A phenylalanine on a short helix sits in the middle of our site, among leucines and beside the exposed edge of a β-sheet. It belongs to the THUMP domain of a probable tRNA sulfurtransferase from Mycoplasma pneumoniae.

Here is the target: SLLKNLFTRLPGLSVCLFALQIPHDEAQLLALLQQVVQSHPSFKIEVRRRDKLFACNSSAFKKYLALQLWEKYQLKGKLVDPAITVHVEVTKEHFLIISES

And here is our starting minibinder, 80 residues long: QEEIEAFFLHLLKDGTIVFYFEHRNGAFLRVEIERVGDRYRIRFVFERGGLRREFEVTVPESELFEALERVREAFEEFAQ

Co-folded model of the target and the binder:
């Protein structure tokens, strides 16, 4: 991408992360996920919690998000070879929708 | 992923784009891009060892990538 090209040319790269950060608002998260995946024929959501003090149901949350996208927006989830995989991280204060290199 | 980046720029109404780069020598760059009216506020932080520098600029959309390129150039000088 243009943003990745601006920064990945730097020698000595260790980490490069690009994300959209929003507050903890599930309705806003679902609306953004819908807009990200709607141009693709299928999708998969991966969920990760950054705060290891909270042993959480990341598996449950990703299933919940996929179900909501199907029920509310008729978007097709696919576990194997999806057209797009979108990563969501949950912190104490924010959701991050992530594009990683 | 390139499509996701362009799409996020169109969806910056209530969110902040975060870009994070870390050099193997421990220097790092964090960039936050937020839409403010019809412009974009770019906040960025350079850090190496105990030295930290913070900057903010606000630019129209047409200047966004040029401003980010200037941030990259400044970080290259900082990280050397």
């Amino acid at each position: 991408s243009l943003l990745k090209n601006l920064f990945t040319r730097l020698p000595g790269l260790s980490v490069c992360l690009f994300a959209l950060q929003i507050p903890h608002d599930e309705a806003q998260l679902l609306a953004l996920l819908q807009q990200v995946v709607q141009s693709h024929p299928s999708f998969k959501i991966e969920v990760r919690r950054r705060d290891k003090l909270f042993a959480c149901n990341s598996s449950a949350f990703k299933k919940y998000l996929a179900l909501q996208l199907w029920e509310k927006y008729q978007l097709k989830g696919k576990l194997v070879d999806p057209a797009i995989t979108v990563h969501v991280e949950v912190t104490k204060e924010h959701f991050l929708i992530i594009s990683e290199s | 992923q390139e499509e996701i980046e362009a799409f996020f720029l169109h969806l910056l109404k209530d969110g902040t784009i975060v870009f994070y780069f870390e050099h193997r020598n421990g220097a790092f760059l964090r960039v936050e891009i937020e839409r403010v009216g019809d412009r974009y506020r770019i906040r960025f932080v350079f850090e190496r060892g105990g030295l930290r520098r913070e900057f903010e600029v606000t630019v129209p959309e047409s200047e966004l990538f040029e401003a980010l390129e200037r941030v990259r150039e400044a970080f290259e000088e900082f990280a050397q």

The binder's first strand pairs with that sheet edge, with a helix packing on either side. Every structure and outcome here is computed; none has been measured. Substitutions are always in the binder, and each trial starts from the running best.

## Trial 1

We put isoleucine in place of Phe19 and leucine in place of Phe21. Both rings project from the pairing strand, the first onto target Phe7, Cys16 and Phe18, the second onto target Leu10 and Leu13. Predicted binding improves, giving a new running best. Ile19 keeps both target phenylalanines, while Leu21 touches target Phe7, Leu13 and Cys16. Smaller side chains may let the strand settle better, though neither is tested separately.

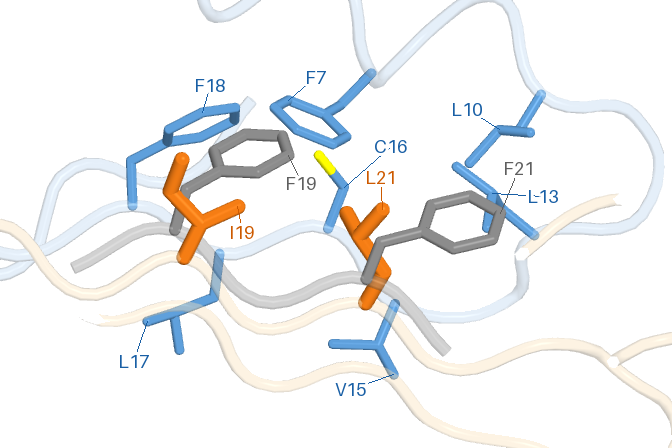
Ile19 and Leu21 near target Phe7, Leu13 and Phe18, with old side chains gray, new ones orange and target residues blue. Here and below, any dashes link polar atoms that lie close in one sampled model; the description keeps to bonds found in a majority of the models.

## Trial 2

Now alanine in place of Leu21, which touches target Phe7, Leu13 and Cys16. The binder is predicted to bind about as strongly, so leucine stays. Alanine reaches only target Leu13, suggesting the other contacts add little.

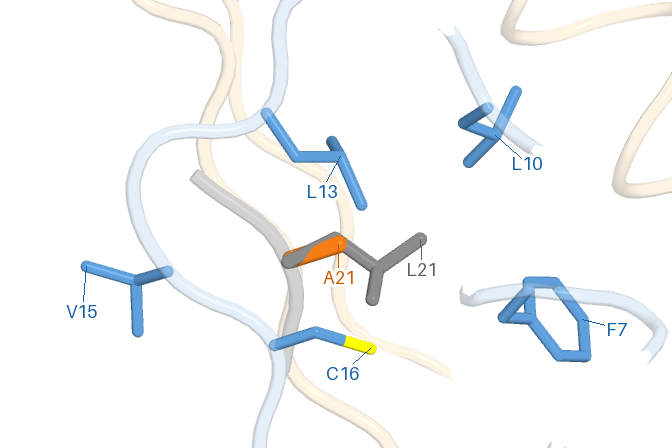
Alanine at 21 near target Phe7, Leu13 and Cys16.

## Trial 3

Along the strand go leucine in place of Thr16, tyrosine in place of Ile19, phenylalanine in place of Leu21 and glutamine in place of His23. The old residues meet target Gln21, Phe7/Phe18, Phe7/Leu13/Cys16 and Pro11/Gly12, respectively. Computed affinity decreases, and we discard the set. Most contacts survive, but Phe21 trades target Phe7 and Cys16 for Leu10. Restoring two rings may undo the closer fit.

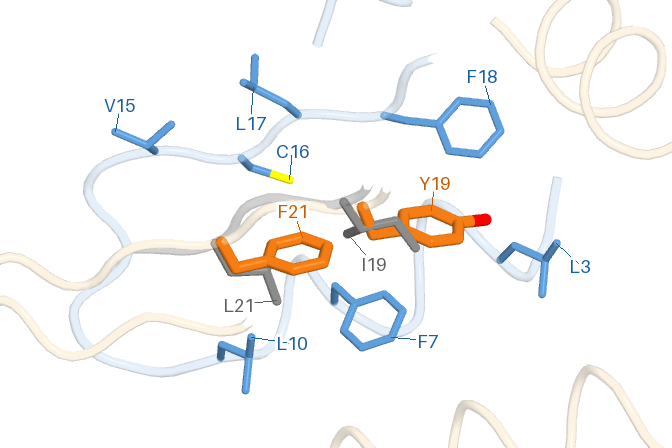
Tyr19 and Phe21 near target Phe7, Leu10 and Phe18.

## Trial 4

Next, tyrosine in place of His10 and phenylalanine in place of Glu22. The histidine, on the first helix, touches target Leu20, Leu32 and Gln35; the glutamate pairs through its backbone with target Ser14 and Val15. Our calculations strongly disfavor this complex, and we drop it. No reliable pose emerges, so we cannot assign blame.

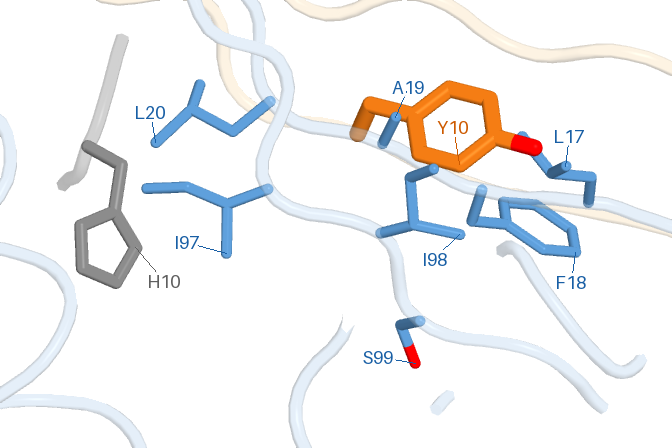
Tyr10, overlaid on the earlier pose, near target Phe18, Leu20 and Ile97.

## Trial 5

We try tryptophan in place of Glu76, which rests on target Leu10 from the second helix. My read of the prediction: probably no real difference, so we keep glutamate. The ring adds target Pro11, apparently to little benefit.

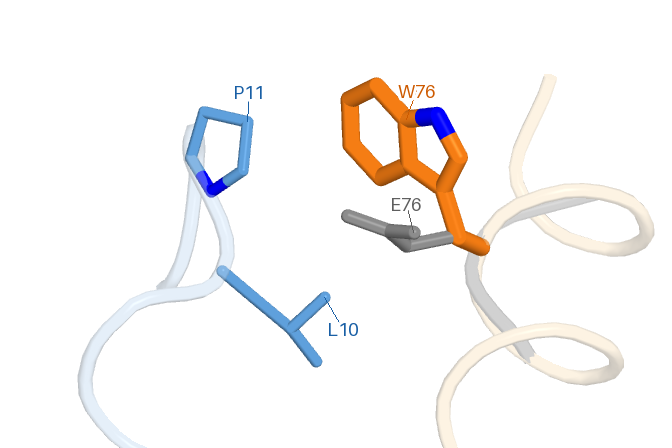
Trp76 beside target Leu10 and Pro11.

## Trial 6

Take lysine in place of Ile19, which contacts target Phe7 and Phe18, and isoleucine in place of Glu69, which contacts target Leu6. Predicted binding deteriorates sharply, and both are rejected. The model finds no convincing arrangement. Burying lysine's charge among phenylalanines is a plausible cost, though Ile69 could contribute.

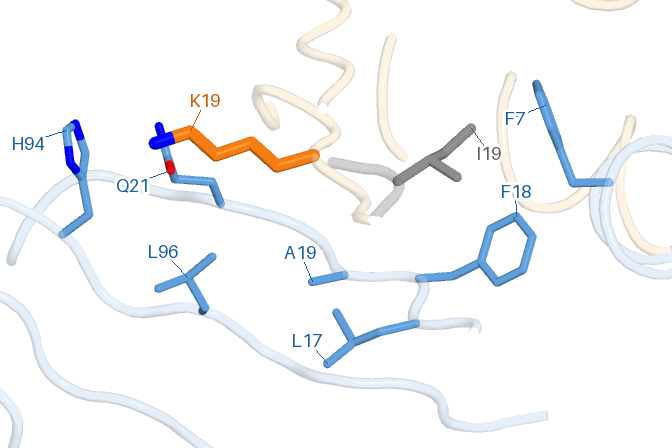
Lys19, overlaid on the earlier pose, near target Phe7 and Phe18.

## Trial 7

Here is valine in place of Leu68, a second-helix residue touching target Phe7. The modelled binder holds on about as strongly, so leucine remains. Valine meets target Leu3 and Leu6 instead, perhaps an even hydrophobic exchange.

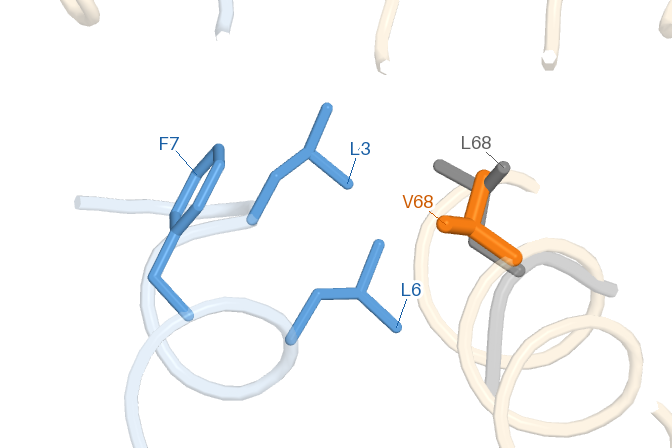
Val68 near target Leu3, Leu6 and Phe7.

## Trial 8

We combine tyrosine in place of His10, tyrosine in place of Arg24, isoleucine in place of Leu68 and leucine in place of Arg72. His10 hydrogen-bonds to target Gln35, Arg24 to target Gly12 and Arg72 to target Leu6, while Leu68 touches target Phe7. Expected affinity falls steeply, and nothing is kept. Without a trustworthy pose, the cause stays open.

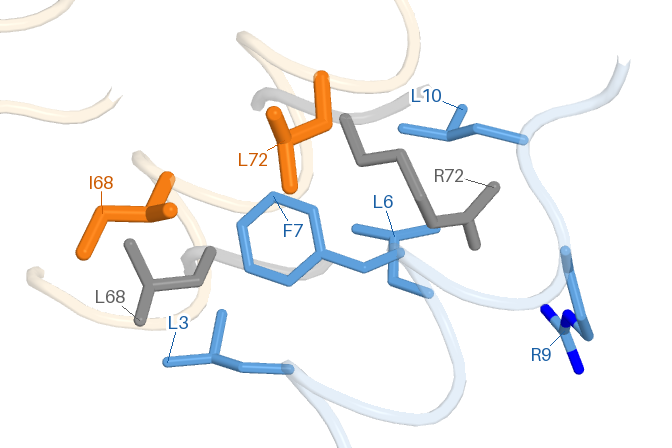
Ile68 and Leu72 near target Leu6, Phe7 and Leu10.

## Trial 9

Now arginine in place of Glu76, against target Leu10. The calculations call this roughly neutral, and glutamate stays. Arginine touches the same leucine, so charge seems unimportant here.

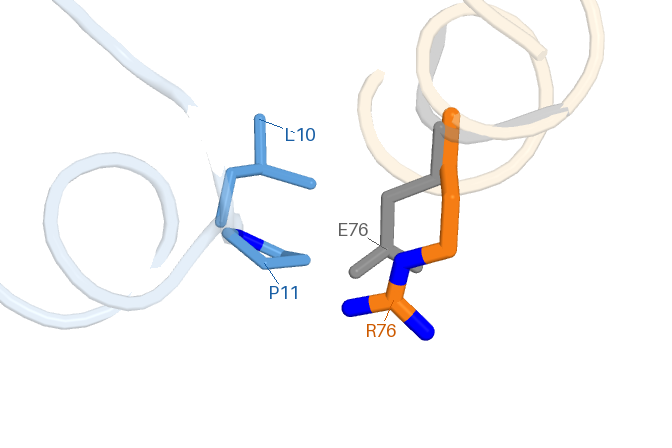
Arg76 beside target Leu10 and Pro11.

## Trial 10

We put asparagine in place of Glu3, which grazes target Ser1 and Leu2, and aspartate in place of Glu76, on target Leu10. I read the prediction as essentially unchanged, and we keep neither. Asn3 makes no lasting contact and Asp76 retains the leucine, so little seems at stake.

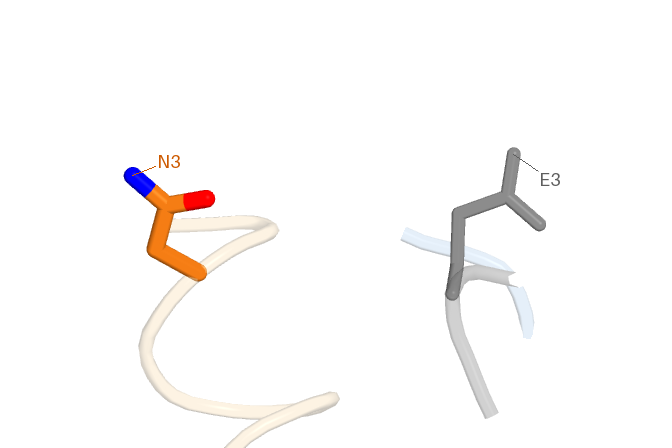
Asn3 with the old binder overlaid on the new pose, and no target residue near enough to draw.

## Trial 11

Consider leucine in place of the binder's Phe7, which touches target Leu3, and aspartate in place of Arg72, which lies on target Leu6, Phe7 and Leu10, near the like-charged Arg9. Predicted binding holds steady; the running best stands. Leu7 disengages, while Asp72 hydrogen-bonds to target Leu2 and Asn5. Gains and losses may cancel.

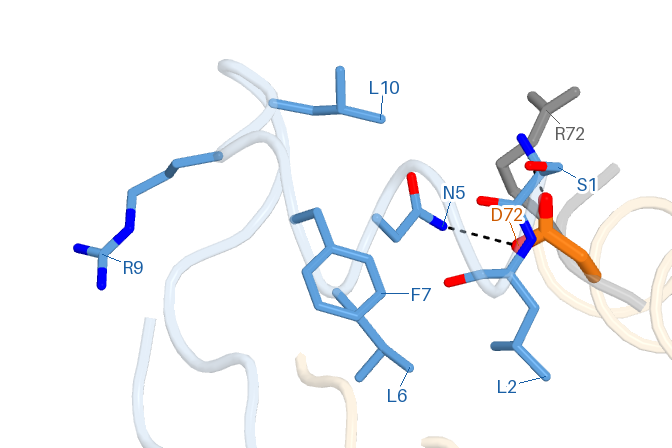
Asp72 near target Leu2, Asn5 and Arg9.

## Trial 12

At the strand's start go phenylalanine in place of Gly15, which skims target Leu20 through Ile22, and proline in place of Thr16, which pairs with target Gln21. This binder is predicted to bind far more weakly, and is set aside. Its placement is uncertain. Glycine may supply room or backbone freedom that a ring cannot, but the pair is not separated.

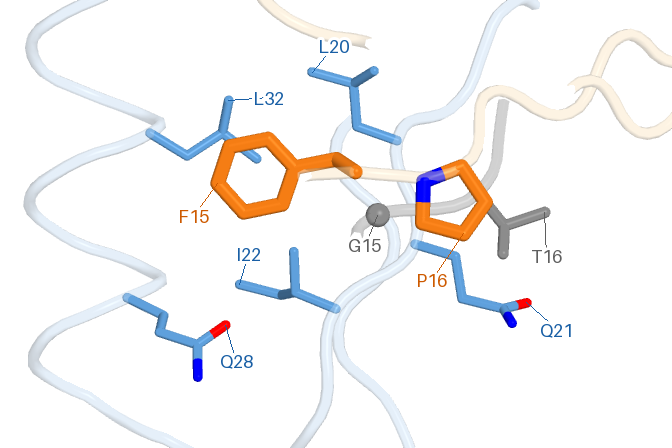
Phe15 and Pro16 near target Leu20, Gln21 and Ile22.

## Trial 13

We try leucine in place of Glu3, proline in place of Phe8, leucine in place of Arg72 and glutamine in place of Glu76. The first two sit by target Ser1 through Leu3; Arg72 covers target Leu6, Phe7 and Leu10, and Glu76 shares that last leucine. Computed affinity is maintained, and none is adopted. Positions 3 and 8 lack steady contacts, while 72 and 76 keep their packing, suggesting arginine's hydrogen bond is dispensable.

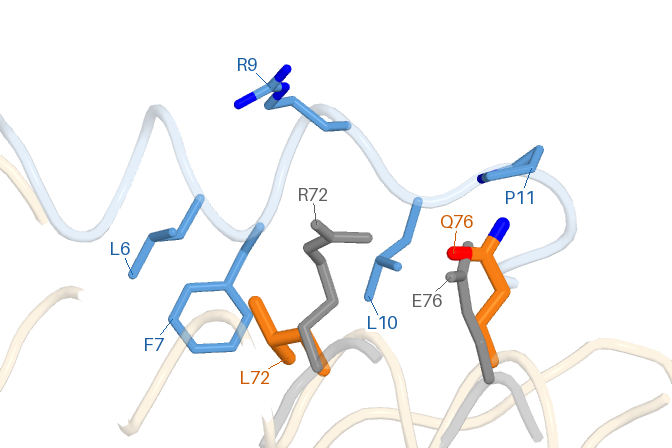
Leu72 and Gln76 near target Leu6, Phe7 and Leu10.

## Trial 14

Next, leucine in place of His23, which touches target Gly12 and hydrogen-bonds to the backbone of target Pro11. The calculations favor this complex, our new running best. Leucine gives up the bond but packs against target Gly12 and Leu13. Nonpolar contact seems worth more at this loop.

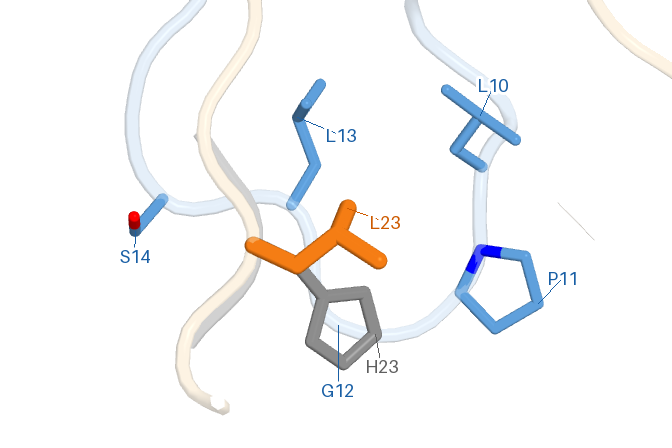
Leu23 beside target Pro11, Gly12 and Leu13.

## Trial 15

We put isoleucine in place of Ala6, methionine in place of Ile17, tyrosine in place of Val18 and leucine in place of Glu76. Ala6 has no stable partner, Ile17 brushes target Ala19 and Leu20, Val18 touches target Gln21, and Glu76 target Leu10. My read of the prediction: probably a gain, and all four carry forward. Ile6 reaches target Gln35 and Val36, Tyr18 target Leu96, and Leu76 adds target Pro11; Met17 remains marginal. Broader hydrophobic coverage may explain it.

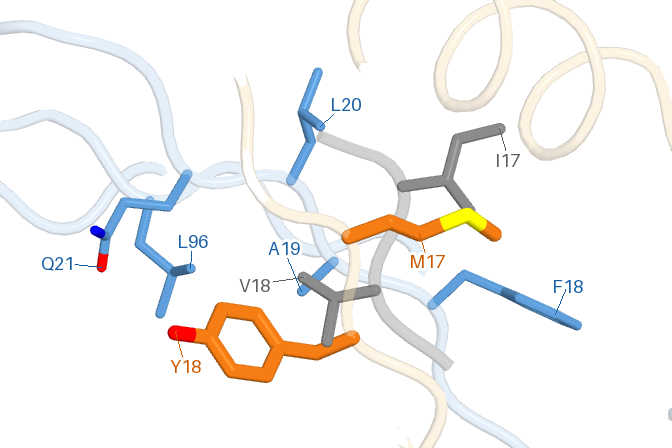
Met17 and Tyr18 near target Phe18, Ala19 and Leu96.

## Trial 16

Now lysine in place of Glu22, whose backbone pairs with target Ser14 and Val15. Predicted binding improves, and lysine stays. The pairing is unchanged, and although binder Met17 and Tyr18 gain contacts, nothing local explains the result.

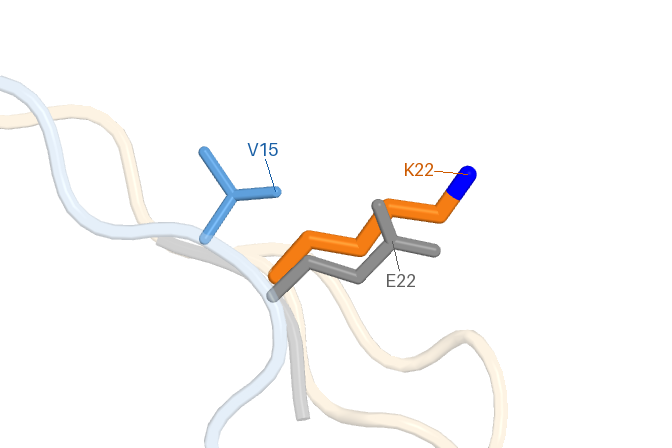
Lys22 beside target Val15.

## Trial 17

Take aspartate in place of Glu3, methionine in place of Glu5, threonine in place of Tyr20 and leucine in place of Arg24. Glu3 now hydrogen-bonds to target His40, Glu5 touches target Ser1, Tyr20 pairs with target Leu17, and Arg24 grips target Gly12 through Ser14. Modelled binding is much weaker, so we discard these. No dependable pose remains. Both sets replacing Arg24 have fared badly, which is suggestive but no proof.

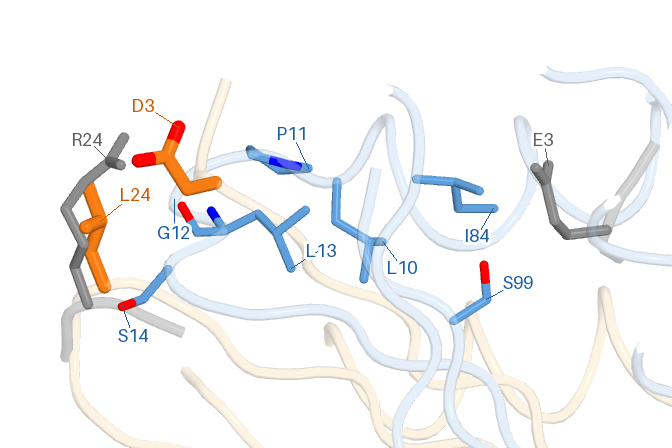
Asp3 and Leu24, overlaid on the earlier pose, with target Gly12, Leu13, Ile84 and Ser99.

## Trial 18

We try phenylalanine in place of Glu3, leucine in place of Glu5, histidine in place of Phe8 and tyrosine in place of Gly15. Glu3 meets target Val36, His40 and Ile84, and Glu5 target Ser1; Phe8 only grazes target Leu3, and Gly15 target Leu20 and Gln21. Predicted affinity drops a long way, and the set goes. The first three make little or no contact. Tyr15 takes up target Leu20 and Leu32 while binder His10 loses them, so the ring may displace the helix.

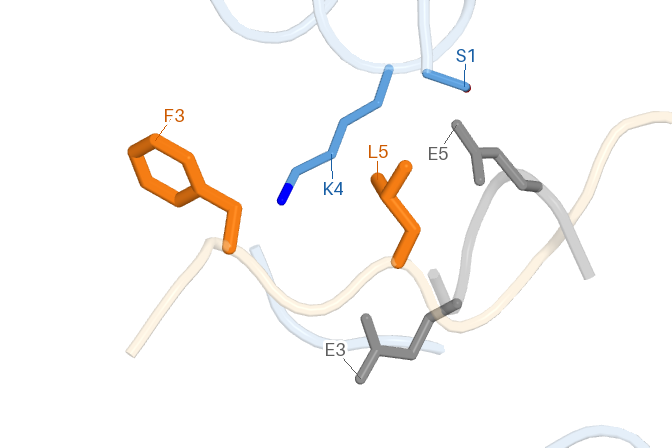
Phe3 and Leu5 with target Ser1 and Lys4, the old binder overlaid on the new pose.

## Trial 19

Here are aspartate in place of Glu2, valine in place of Glu3, tyrosine in place of His10 and proline in place of Thr16. Glu2 has no steady partner, Glu3 meets target Val36, His40 and Ile84, His10 target Leu20, Leu32 and Gln35, and Thr16 target Gln21. The calculations favor this complex, and we keep all four.

Asp2 hydrogen-bonds to target Ser1, and Val3 touches target Val36 and Ser99. Tyr10 and Pro16 preserve the old hydrogen bonds and add packing, on target Gln35 and Gln21 respectively. Both appeared in heavily disfavored sets, so their effect evidently depends on their company.

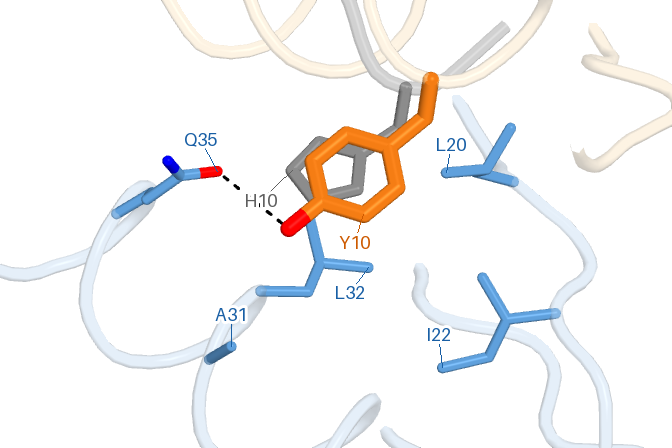
Tyr10 near target Leu20, Leu32 and Gln35.

## The overall best

That design is our overall best, predicted to bind far better than the start: QDVIEIFFLYLLKDGPMYIYLKLRNGAFLRVEIERVGDRYRIRFVFERGGLRREFEVTVPESELFEALERVREAFLEFAQ

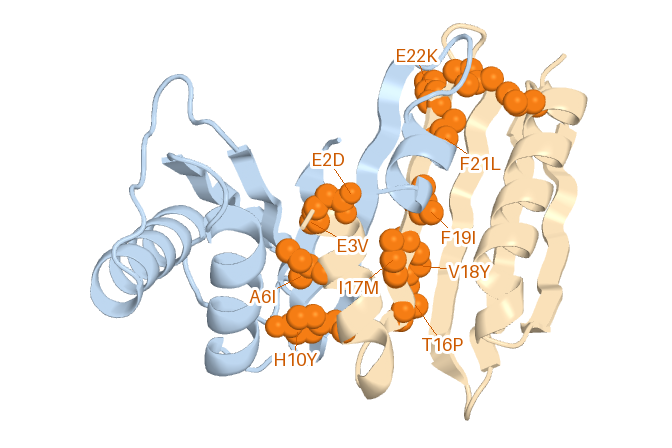
The final complex, target pale blue and binder pale orange, with side chains changed from the start as orange spheres.

So what does this target want? The predictions favor backbone pairing from binder positions 15 to 24 along target Gly12 to Gln21. They favor aliphatic side chains over rings at 19 and 21, near target Phe7, with leucine at 23 and lysine over glutamate at 22. In the best model, binder Val3, Ile6, Phe7 and Tyr10 cover the patch around target Leu20, Leu32 and Val36, and Tyr18 reaches target Leu96. Positions 68, 72 and 76 tolerate change.

The predictions caution against charge at 19, rings at 15 and replacing Arg24, though each of those warnings comes from substitutions made in combination.